# Interface preferences of a nanobody against a DUF2513 domain-containing protein

The target is a DUF2513 domain-containing protein: MKRDWELIRKIMLAIEASPCDMQVSSFSIKDYDPEIVGYHIKLLSDALLVEAINSSSDETMYEYYAQDLTLAGHEFLDNIRSDTNWNKIKTLIKSKGGELTFETIKAAASYMIVKLFS

The starting nanobody, numbered sequentially along its chain, is: EVQLVESGGGVVQPGGSLRLSCAASGFTFSSVWPYWYRQAAGIERELIASISISGSTRYVDSVKGRFTISRDNSENTMYLQMNSLRAEDTGLYYCAAMRYDEDRGYYDSYWGQGTLVTVSS

Modelled complex:
């Protein structure tokens, strides 16, 4: 499966918007295949941006339930929540010949903050 | 152009069976994530079954044991075998698939027009 950064934004926003005892599941993002959603919840959990429960089995790959954003998750989401900032981040990374990753996105966001104060 | 065409819907009595088909053109099912949705009148559509590229199947609880999703990659066709049909299974059944758009970097979904299933005595 391939990383879909627009889906990552949707998942993180849905987790933030959820009441404190509600979970975002593989089925919580309308009109997406649940295995694709579950894979991305797994990616966010592996990156320590989301706290999630793995309920996957031999019959259901990538069945994850996201509970909360971590502190790092909130900070990452703050960098990408605005369409304006997100588009600037994508443009900056592409202009440098880079790929979208958690690390390149964080680096681009940091660069933009430094440029604002220089 | 990607196109999905459903067929096999109709009127059936409770306890009956139907087999839905979804034929694809413009892509191959071996490279995408195909699934079936249904929509009852006045309700949002719900995912009911999916089959992964590797052949793993998933069902919602309300259809487990009654419905079977399958695909025939040589015919580029996906199927939904529906057994022990109930009145609550009445609705419009959609075939859908997601394909990664390499140029835009995200998954696009593609939908058929739907095939109507009516379960009534």
């Amino acid at each position: 499966m391939k990383r879909d950064w627009e889906l990552i934004r949707k998942i993180m926003l849905a987790i933030e918007a959820s009441p404190c005892d509600m979970q975002v599941s593989s089925f919580s993002i309308k009109d997406y295949d649940p295995e694709i959603v579950g894979y991305h919840i797994k990616l966010l959990s592996d990156a320590l941006l989301v706290e999630a429960i793995n309920s996957s089995s031999d019959e259901t790959m990538y069945e994850y339930y996201a509970q909360d954003l971590t502190l790092a998750g909130h900070e990452f989401l703050d960098n990408i929540r605005s369409d304006t900032n997100w588009n600037k981040i994508k443009t900056l990374i592409k202009s440098k010949g880079g790929e979208l990753t958690f690390e390149t996105i964080k680096a681009a966001a940091s660069y933009m903050i430094v440029k604002l104060f220089s | 152009e990607v196109q999905l065409v459903e067929s096999g819907g109709g009127v059936v009595q409770p306890g009956g069976s139907l087999r839905l088909s979804c034929a694809a053109s413009g892509f191959t099912f071996s490279s995408v994530w195909p699934y079936w949705y249904r929509q009852a009148a006045g309700i949002e559509r719900e995912l009911i079954a999916s089959i992964s590229i590797s052949g793993s199947t998933r069902y919602v609880d309300s259809v487990k044991g009654r419905f079977t999703i399958s695909r025939d990659n040589s015919e580029n066709t996906m199927y939904l075998q529906m057994n022990s049909l109930r009145a609550e299974d009445t609705g419009l059944y959609y075939c859908a698939a997601m394909r990664y758009d390499e140029d835009r970097g995200y998954y696009d979904s593609y939908w058929g027009q739907g095939t109507l299933v009516t379960v009534s005595s």

All structures here are predicted, and each effect is computed at their interface rather than measured.

## The binding loops and the target's N-terminus

The first variant changes binder Tyr35 to Trp in CDR1, and Gly105 to Pro and Tyr107 to His in CDR3. In the parent, meaning the best design so far, Tyr35 rests on target Asp33 and Gly105 grazes target Arg3, Asp4 and Trp5. Tyr107 lies against target Asp4 and Ile36, hydrogen bonding to the target's Lys2 backbone and, through its own backbone, to Asp4. The predicted effect is negative. No reliable binding pose emerges, and no one edit can be blamed.

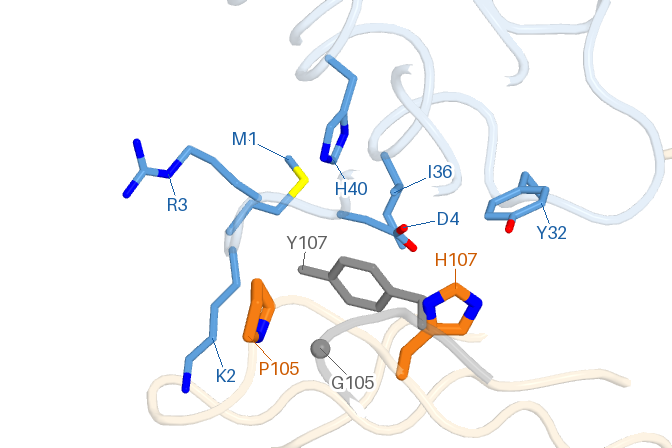
Tyr107 to His and Gly105 to Pro on the parent's pose near target Lys2, Asp4 and Ile36, with old side chains gray, new ones orange and target residues blue. Dashes in these pictures mark polar contacts in a single prediction; the text goes by what most predictions agree on, which may be fewer bonds.

Changing Tyr100 to Pro replaces a CDR3 residue that leans on target Lys2 and hydrogen bonds to the target's Arg3 backbone. This has a negative predicted effect and leaves the binder's placement uncertain. Proline probably forfeits the tyrosine's contacts and may distort the loop.

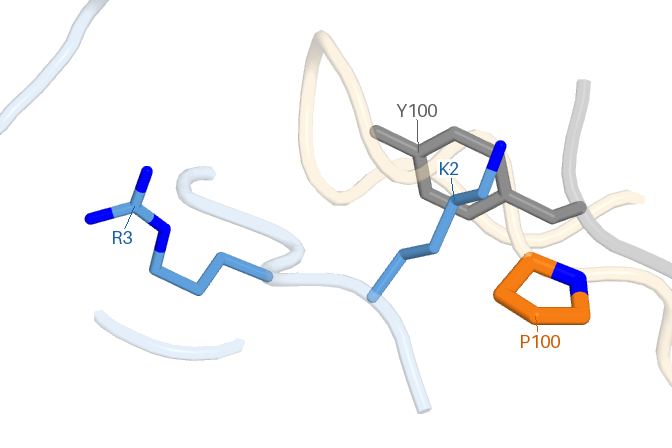
Tyr100 to Pro on the parent's pose, beside target Lys2 and Arg3.

Gly105 to Thr adds a side chain where the binder only brushes target Arg3 to Trp5. The effect is predicted to be negative, with no dependable pose. Such light contacts explain little, though the loop may need glycine's backbone freedom.

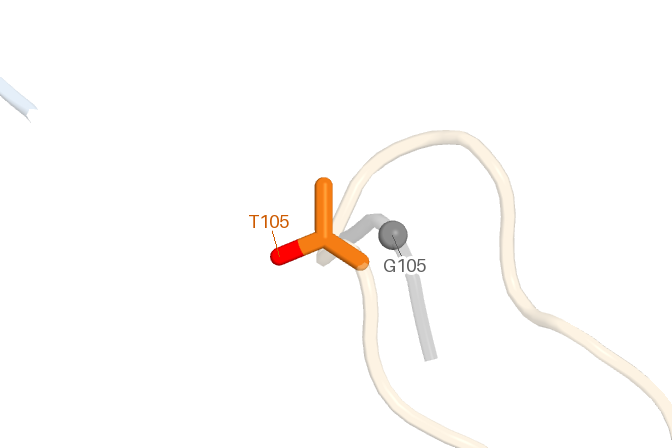
Gly105 to Thr on the parent's pose, with no target residue close enough to draw.

The next variant pairs Arg58 to Leu in CDR2 with Glu102 to Ser in CDR3. Arg58 touches target Phe27 and Pro34 and hydrogen bonds to the target's Met61 backbone, while Glu102 forms a salt bridge with target Lys2. Their joint predicted effect is negative. The complex cannot be modelled confidently, and losing either polar link could be responsible.

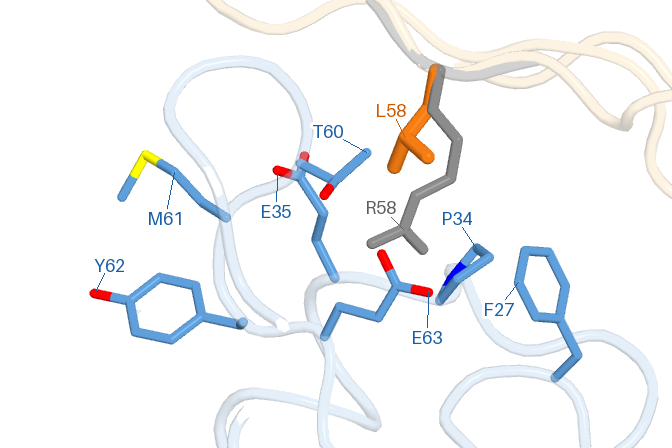
Arg58 to Leu on the parent's pose, near target Phe27, Pro34 and Met61.

Arg58 to Thr with Glu102 to Gln places neutral polar residues at those same two contact sites. Again the predicted effect is negative and the pose unresolved. Glutamine keeps glutamate's shape without its charge, but its contribution cannot be separated from the loss of arginine.

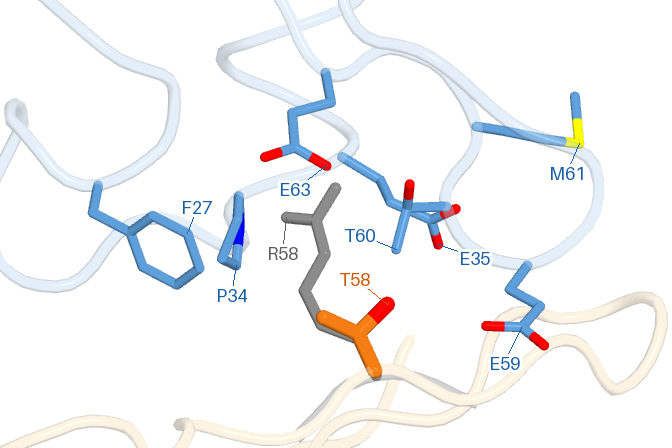
Arg58 to Thr on the parent's pose, near target Phe27, Pro34 and Met61.

Tyr107 to Phe removes only the hydroxyl from the binder ring lying on target Asp4 and Ile36. A negative effect is predicted, and the binder finds no convincing placement. The hydrogen bond to the target's Lys2 backbone therefore seems to matter beyond aromatic packing alone.

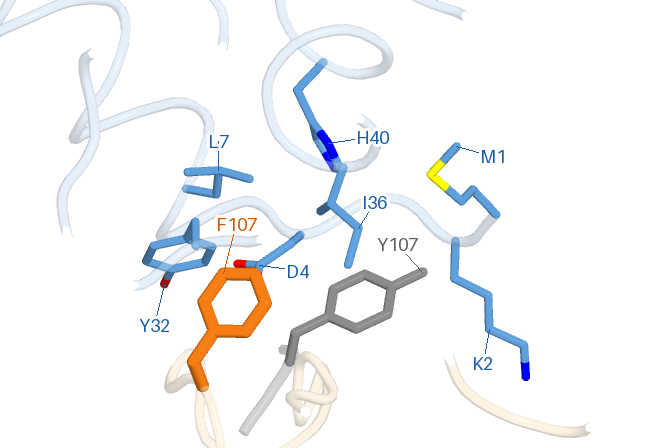
Tyr107 to Phe on the parent's pose, among target Lys2, Asp4, Ile36 and His40.

## CDR1 and CDR2 around target Asp33 and Glu35

Tyr35 to His alters the binder ring that rests on target Asp33. The predicted effect is large and positive, and this variant becomes the parent. His35 keeps the packing and adds a hydrogen bond to Asp33, probably because the smaller ring positions a donor well for the carboxylate. Elsewhere, binder Arg58 gains a hydrogen bond to the target's Pro34 backbone, and binder Trp33 stops packing against target Glu35.

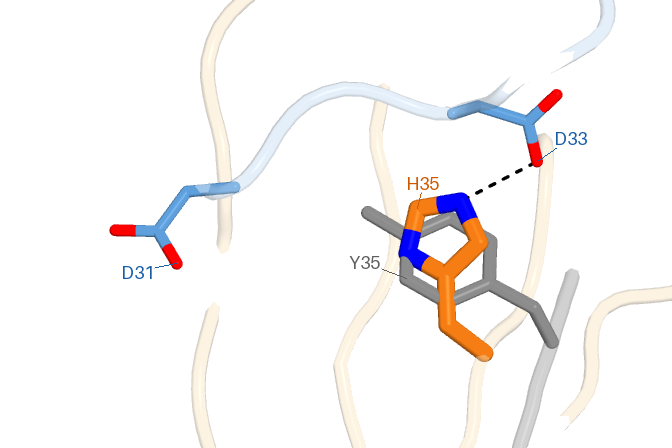
Tyr35 to His beside target Asp31 and Asp33.

Val32 to Ala and Ser50 to Asn come together. Val32 has no stable target contact, whereas Ser50 sits against target Pro34. The pair has a positive predicted effect, and both edits are carried forward. Ala32 also lacks a stable contact, and Asn50 only skims target Asp33 and Pro34. The backbone of binder Ile53 gains a hydrogen bond to target Glu35, while binder Leu47 leaves target Phe27 and binder Arg58 leaves target Pro34. These mixed changes do not clearly explain the gain.

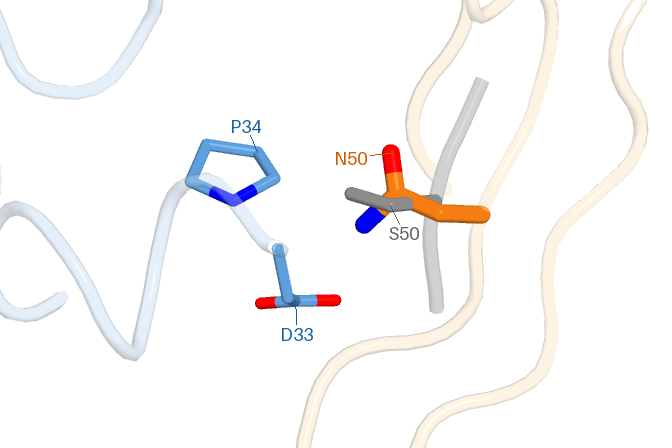
Ser50 to Asn beside target Asp33 and Pro34.

Another variant changes binder Trp33 to Tyr, Pro34 to Leu and Ser56 to Arg. Of these, only Trp33 steadily engages the target, touching its Met1, Asp33 and Ile36 and hydrogen bonding to its Glu35. The predicted effect is positive, making this the new parent. Tyr33 retains target Asp33 and Ile36, and Leu34 has no lasting contact. Arg56 forms a salt bridge with target Glu35 and lies against target Met61. Binder Ile53 loses its hydrogen bond, while binder Tyr107 adds packing with target Lys2. A positive charge beside this acidic helix start is a plausible benefit, although it is not isolated.

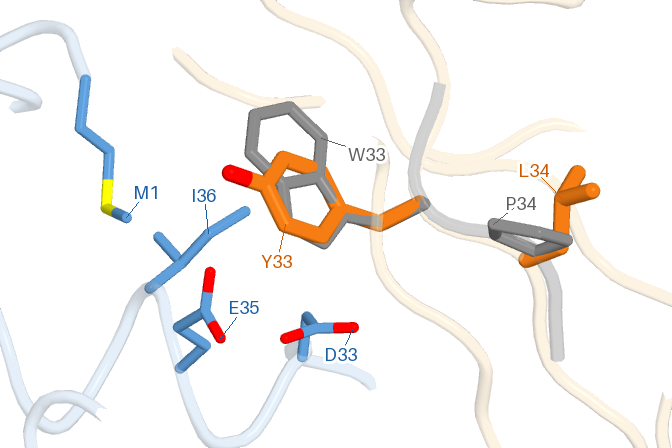
Binder Trp33 to Tyr and Pro34 to Leu, with target Met1, Asp33, Glu35 and Ile36.

His35 to Tyr, Met98 to Tyr and Tyr107 to His are then combined. His35 hydrogen bonds to target Asp33, Met98 nestles against target Tyr32, Asp33 and Ile36, and Tyr107 holds target Lys2, Asp4 and Ile36. Here the predicted effect is strongly negative, with no trustworthy pose. Reversing the earlier histidine edit probably contributes, but the other edits may too.

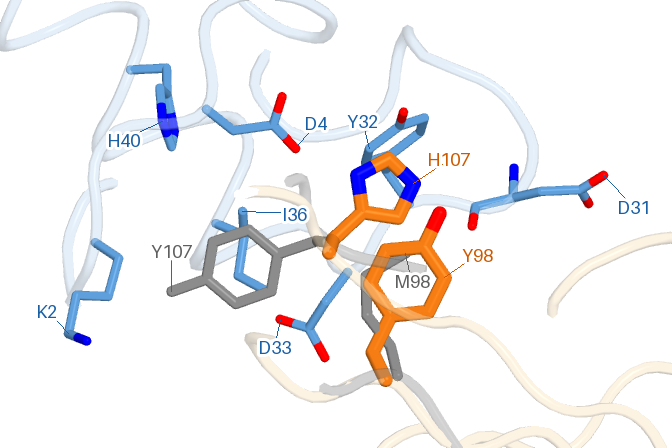
Tyr107 to His and Met98 to Tyr on the parent's pose, near target Lys2, Asp4, Tyr32, Asp33 and Ile36.

## The CDR2 edge near target Phe27 and the adjoining loops

Ser52 to Asn and Arg58 to Thr both fall in CDR2, where Ser52 grazes target Glu35 and Arg58 now rests only on target Phe27. Together they give a negative predicted effect. Asn52 gains a hydrogen bond to target Glu35, but Thr58 has no steady partner and binder Met98 loses target Ile36. The new bond apparently does not make up for these losses.

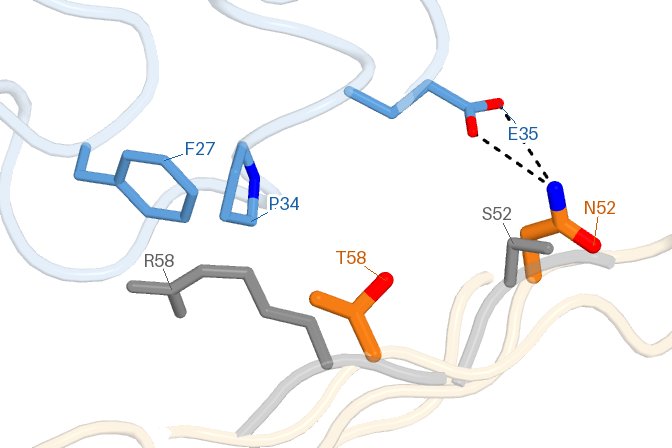
Arg58 to Thr and Ser52 to Asn, with target Phe27, Pro34 and Glu35.

Tyr33 to Ile and Arg56 to Phe replace the binder ring on target Asp33 and Ile36 and the arginine on target Glu35 and Met61. A large negative effect is predicted. Ile33 keeps only target Ile36, and Phe56 scarcely reaches target Glu35 and Glu59. Binder Asn50 gains a hydrogen bond to target Asp33, and binder Arg45 is no longer near the like charge of target Lys30. The lost salt bridge and packing probably outweigh both changes.

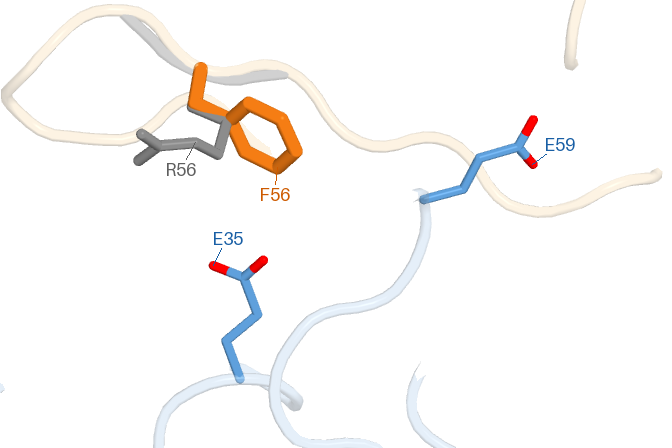
Arg56 to Phe near target Glu35 and Glu59, with the parent laid onto the variant's pose.

Tyr33 to Ala, Arg58 to Gly and Tyr100 to Glu span all three binder loops. Tyr33 touches target Asp33 and Ile36, Arg58 target Phe27, and Tyr100 target Lys2 and Arg3. The predicted effect is negative and large, and no pose is assigned with confidence. Removing three large contacting side chains probably costs too much packing.

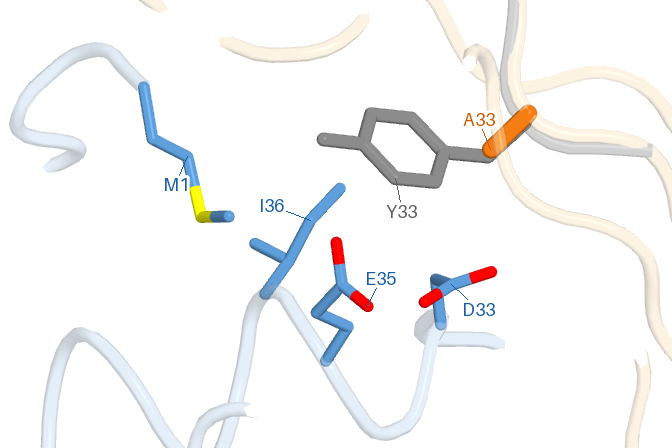
Tyr33 to Ala on the parent's pose, near target Met1, Asp33, Glu35 and Ile36.

Arg58 to Leu with Glu102 to Trp alters the binder's contact with target Phe27 and its salt bridge to target Lys2. The result is a strongly negative predicted effect, with the binding geometry uncertain. Tryptophan cannot pair with lysine as a carboxylate does, though either edit could be responsible.

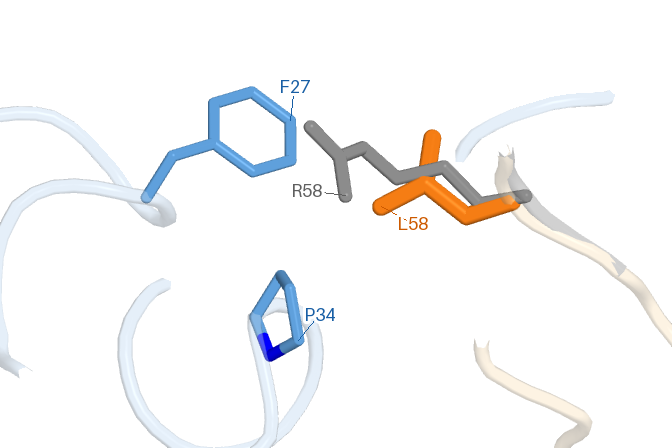
Arg58 to Leu on the parent's pose, beside target Phe27 and Pro34.

Arg58 to Phe, made alone, swaps the arginine on target Phe27 for an aromatic ring. Its predicted effect is negative. Phe58 still meets target Phe27, and binder Tyr106 gains contact with target Asp4, so the contacts do not explain the decline. Arginine's charge may suit the generally acidic surroundings.

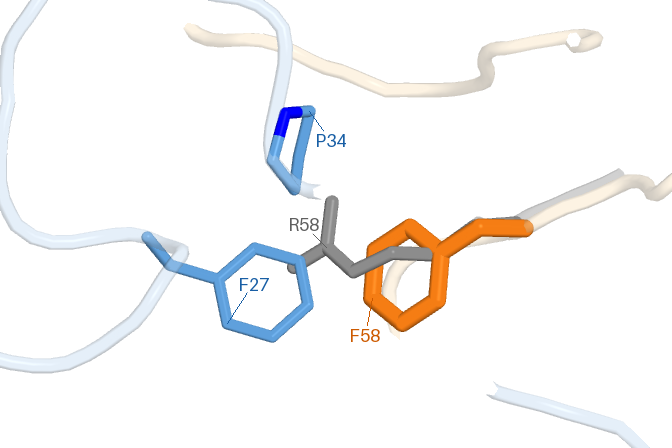
Arg58 to Phe beside target Phe27 and Pro34.

A further variant combines Tyr33 to Lys, Arg56 to Ile and Gly105 to Tyr. Tyr33 covers target Asp33 and Ile36, Arg56 engages target Glu35 and Met61, and Gly105 brushes target Arg3 and Asp4. Overall, the predicted effect is negative. Lys33 forms salt bridges with target Asp33 and Glu35 but loses Ile36, and Ile56 has no stable contact. Tyr105 touches target Lys94 and Leu100 and makes a backbone hydrogen bond with target Trp5. Among other shifts, binder Arg58 trades target Phe27 for a salt bridge with target Glu35. The new contacts seem not to replace the old, but the cause cannot be assigned.

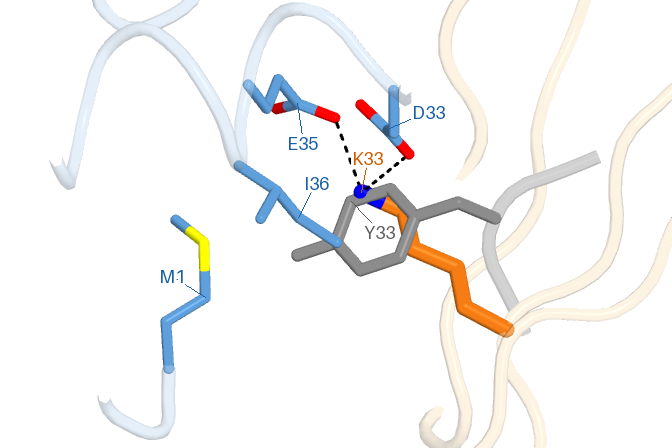
Tyr33 to Lys among target Met1, Asp33, Glu35 and Ile36.

Arg58 to Leu by itself puts an aliphatic side chain where arginine meets target Phe27. The predicted effect is large and negative. Leu58 touches target Phe27 and Thr60, binder Tyr33 gains target Met1, and binder Asn50 hydrogen bonds to target Asp33. Contacts again fail to account for the outcome, although a need for arginine's charge or reach would fit every replacement tried here.

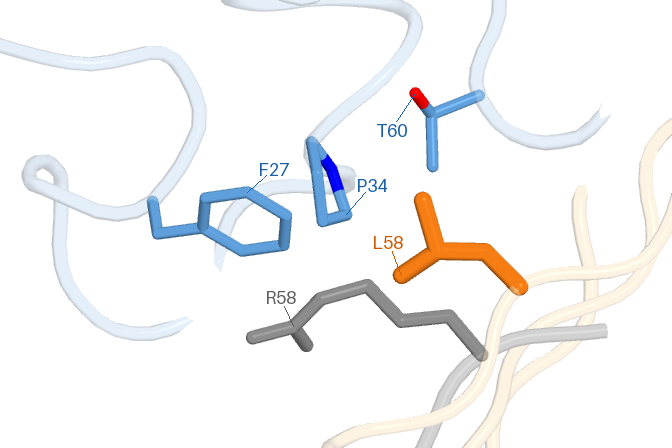
Arg58 to Leu beside target Phe27, Pro34 and Thr60.

## The whole interface

The best design carries Val32 to Ala, Trp33 to Tyr, Pro34 to Leu, Tyr35 to His, Ser50 to Asn and Ser56 to Arg. Relative to the start, their predicted effect is large and positive, and the interface is modelled with moderate confidence.

Its sequence is: EVQLVESGGGVVQPGGSLRLSCAASGFTFSSAYLHWYRQAAGIERELIANISISGRTRYVDSVKGRFTISRDNSENTMYLQMNSLRAEDTGLYYCAAMRYDEDRGYYDSYWGQGTLVTVSS

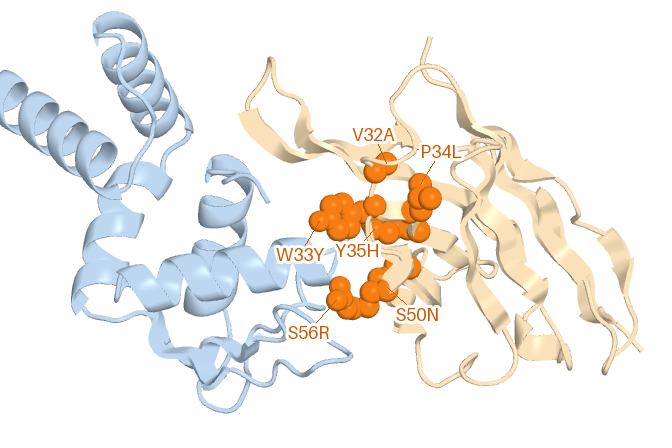
The final complex, with the target pale blue, the binder pale orange and side chains that differ from the start as orange spheres.

The predictions favor a binder that meets target Asp33, Glu35 and Ile36 with both polar partners and packing. The clearest preference is for histidine at binder position 35, hydrogen bonding to target Asp33. Binder Tyr33 and Met98 supply the packing and Arg56 pairs with target Glu35, although their support comes only from combined edits. Beside target Phe27, binder position 58 does better with arginine than with phenylalanine or leucine.

Along the target's N-terminus, the predictions favor binder Tyr100, Tyr107 with its hydroxyl, and glycine at 105. An acidic residue at 102 facing target Lys2 also seems useful, but is never tested alone. The predictions disfavor proline at the CDR3 positions tried, hydrophobic replacements for the CDR2 arginines, and giving up established polar contacts merely for more packing.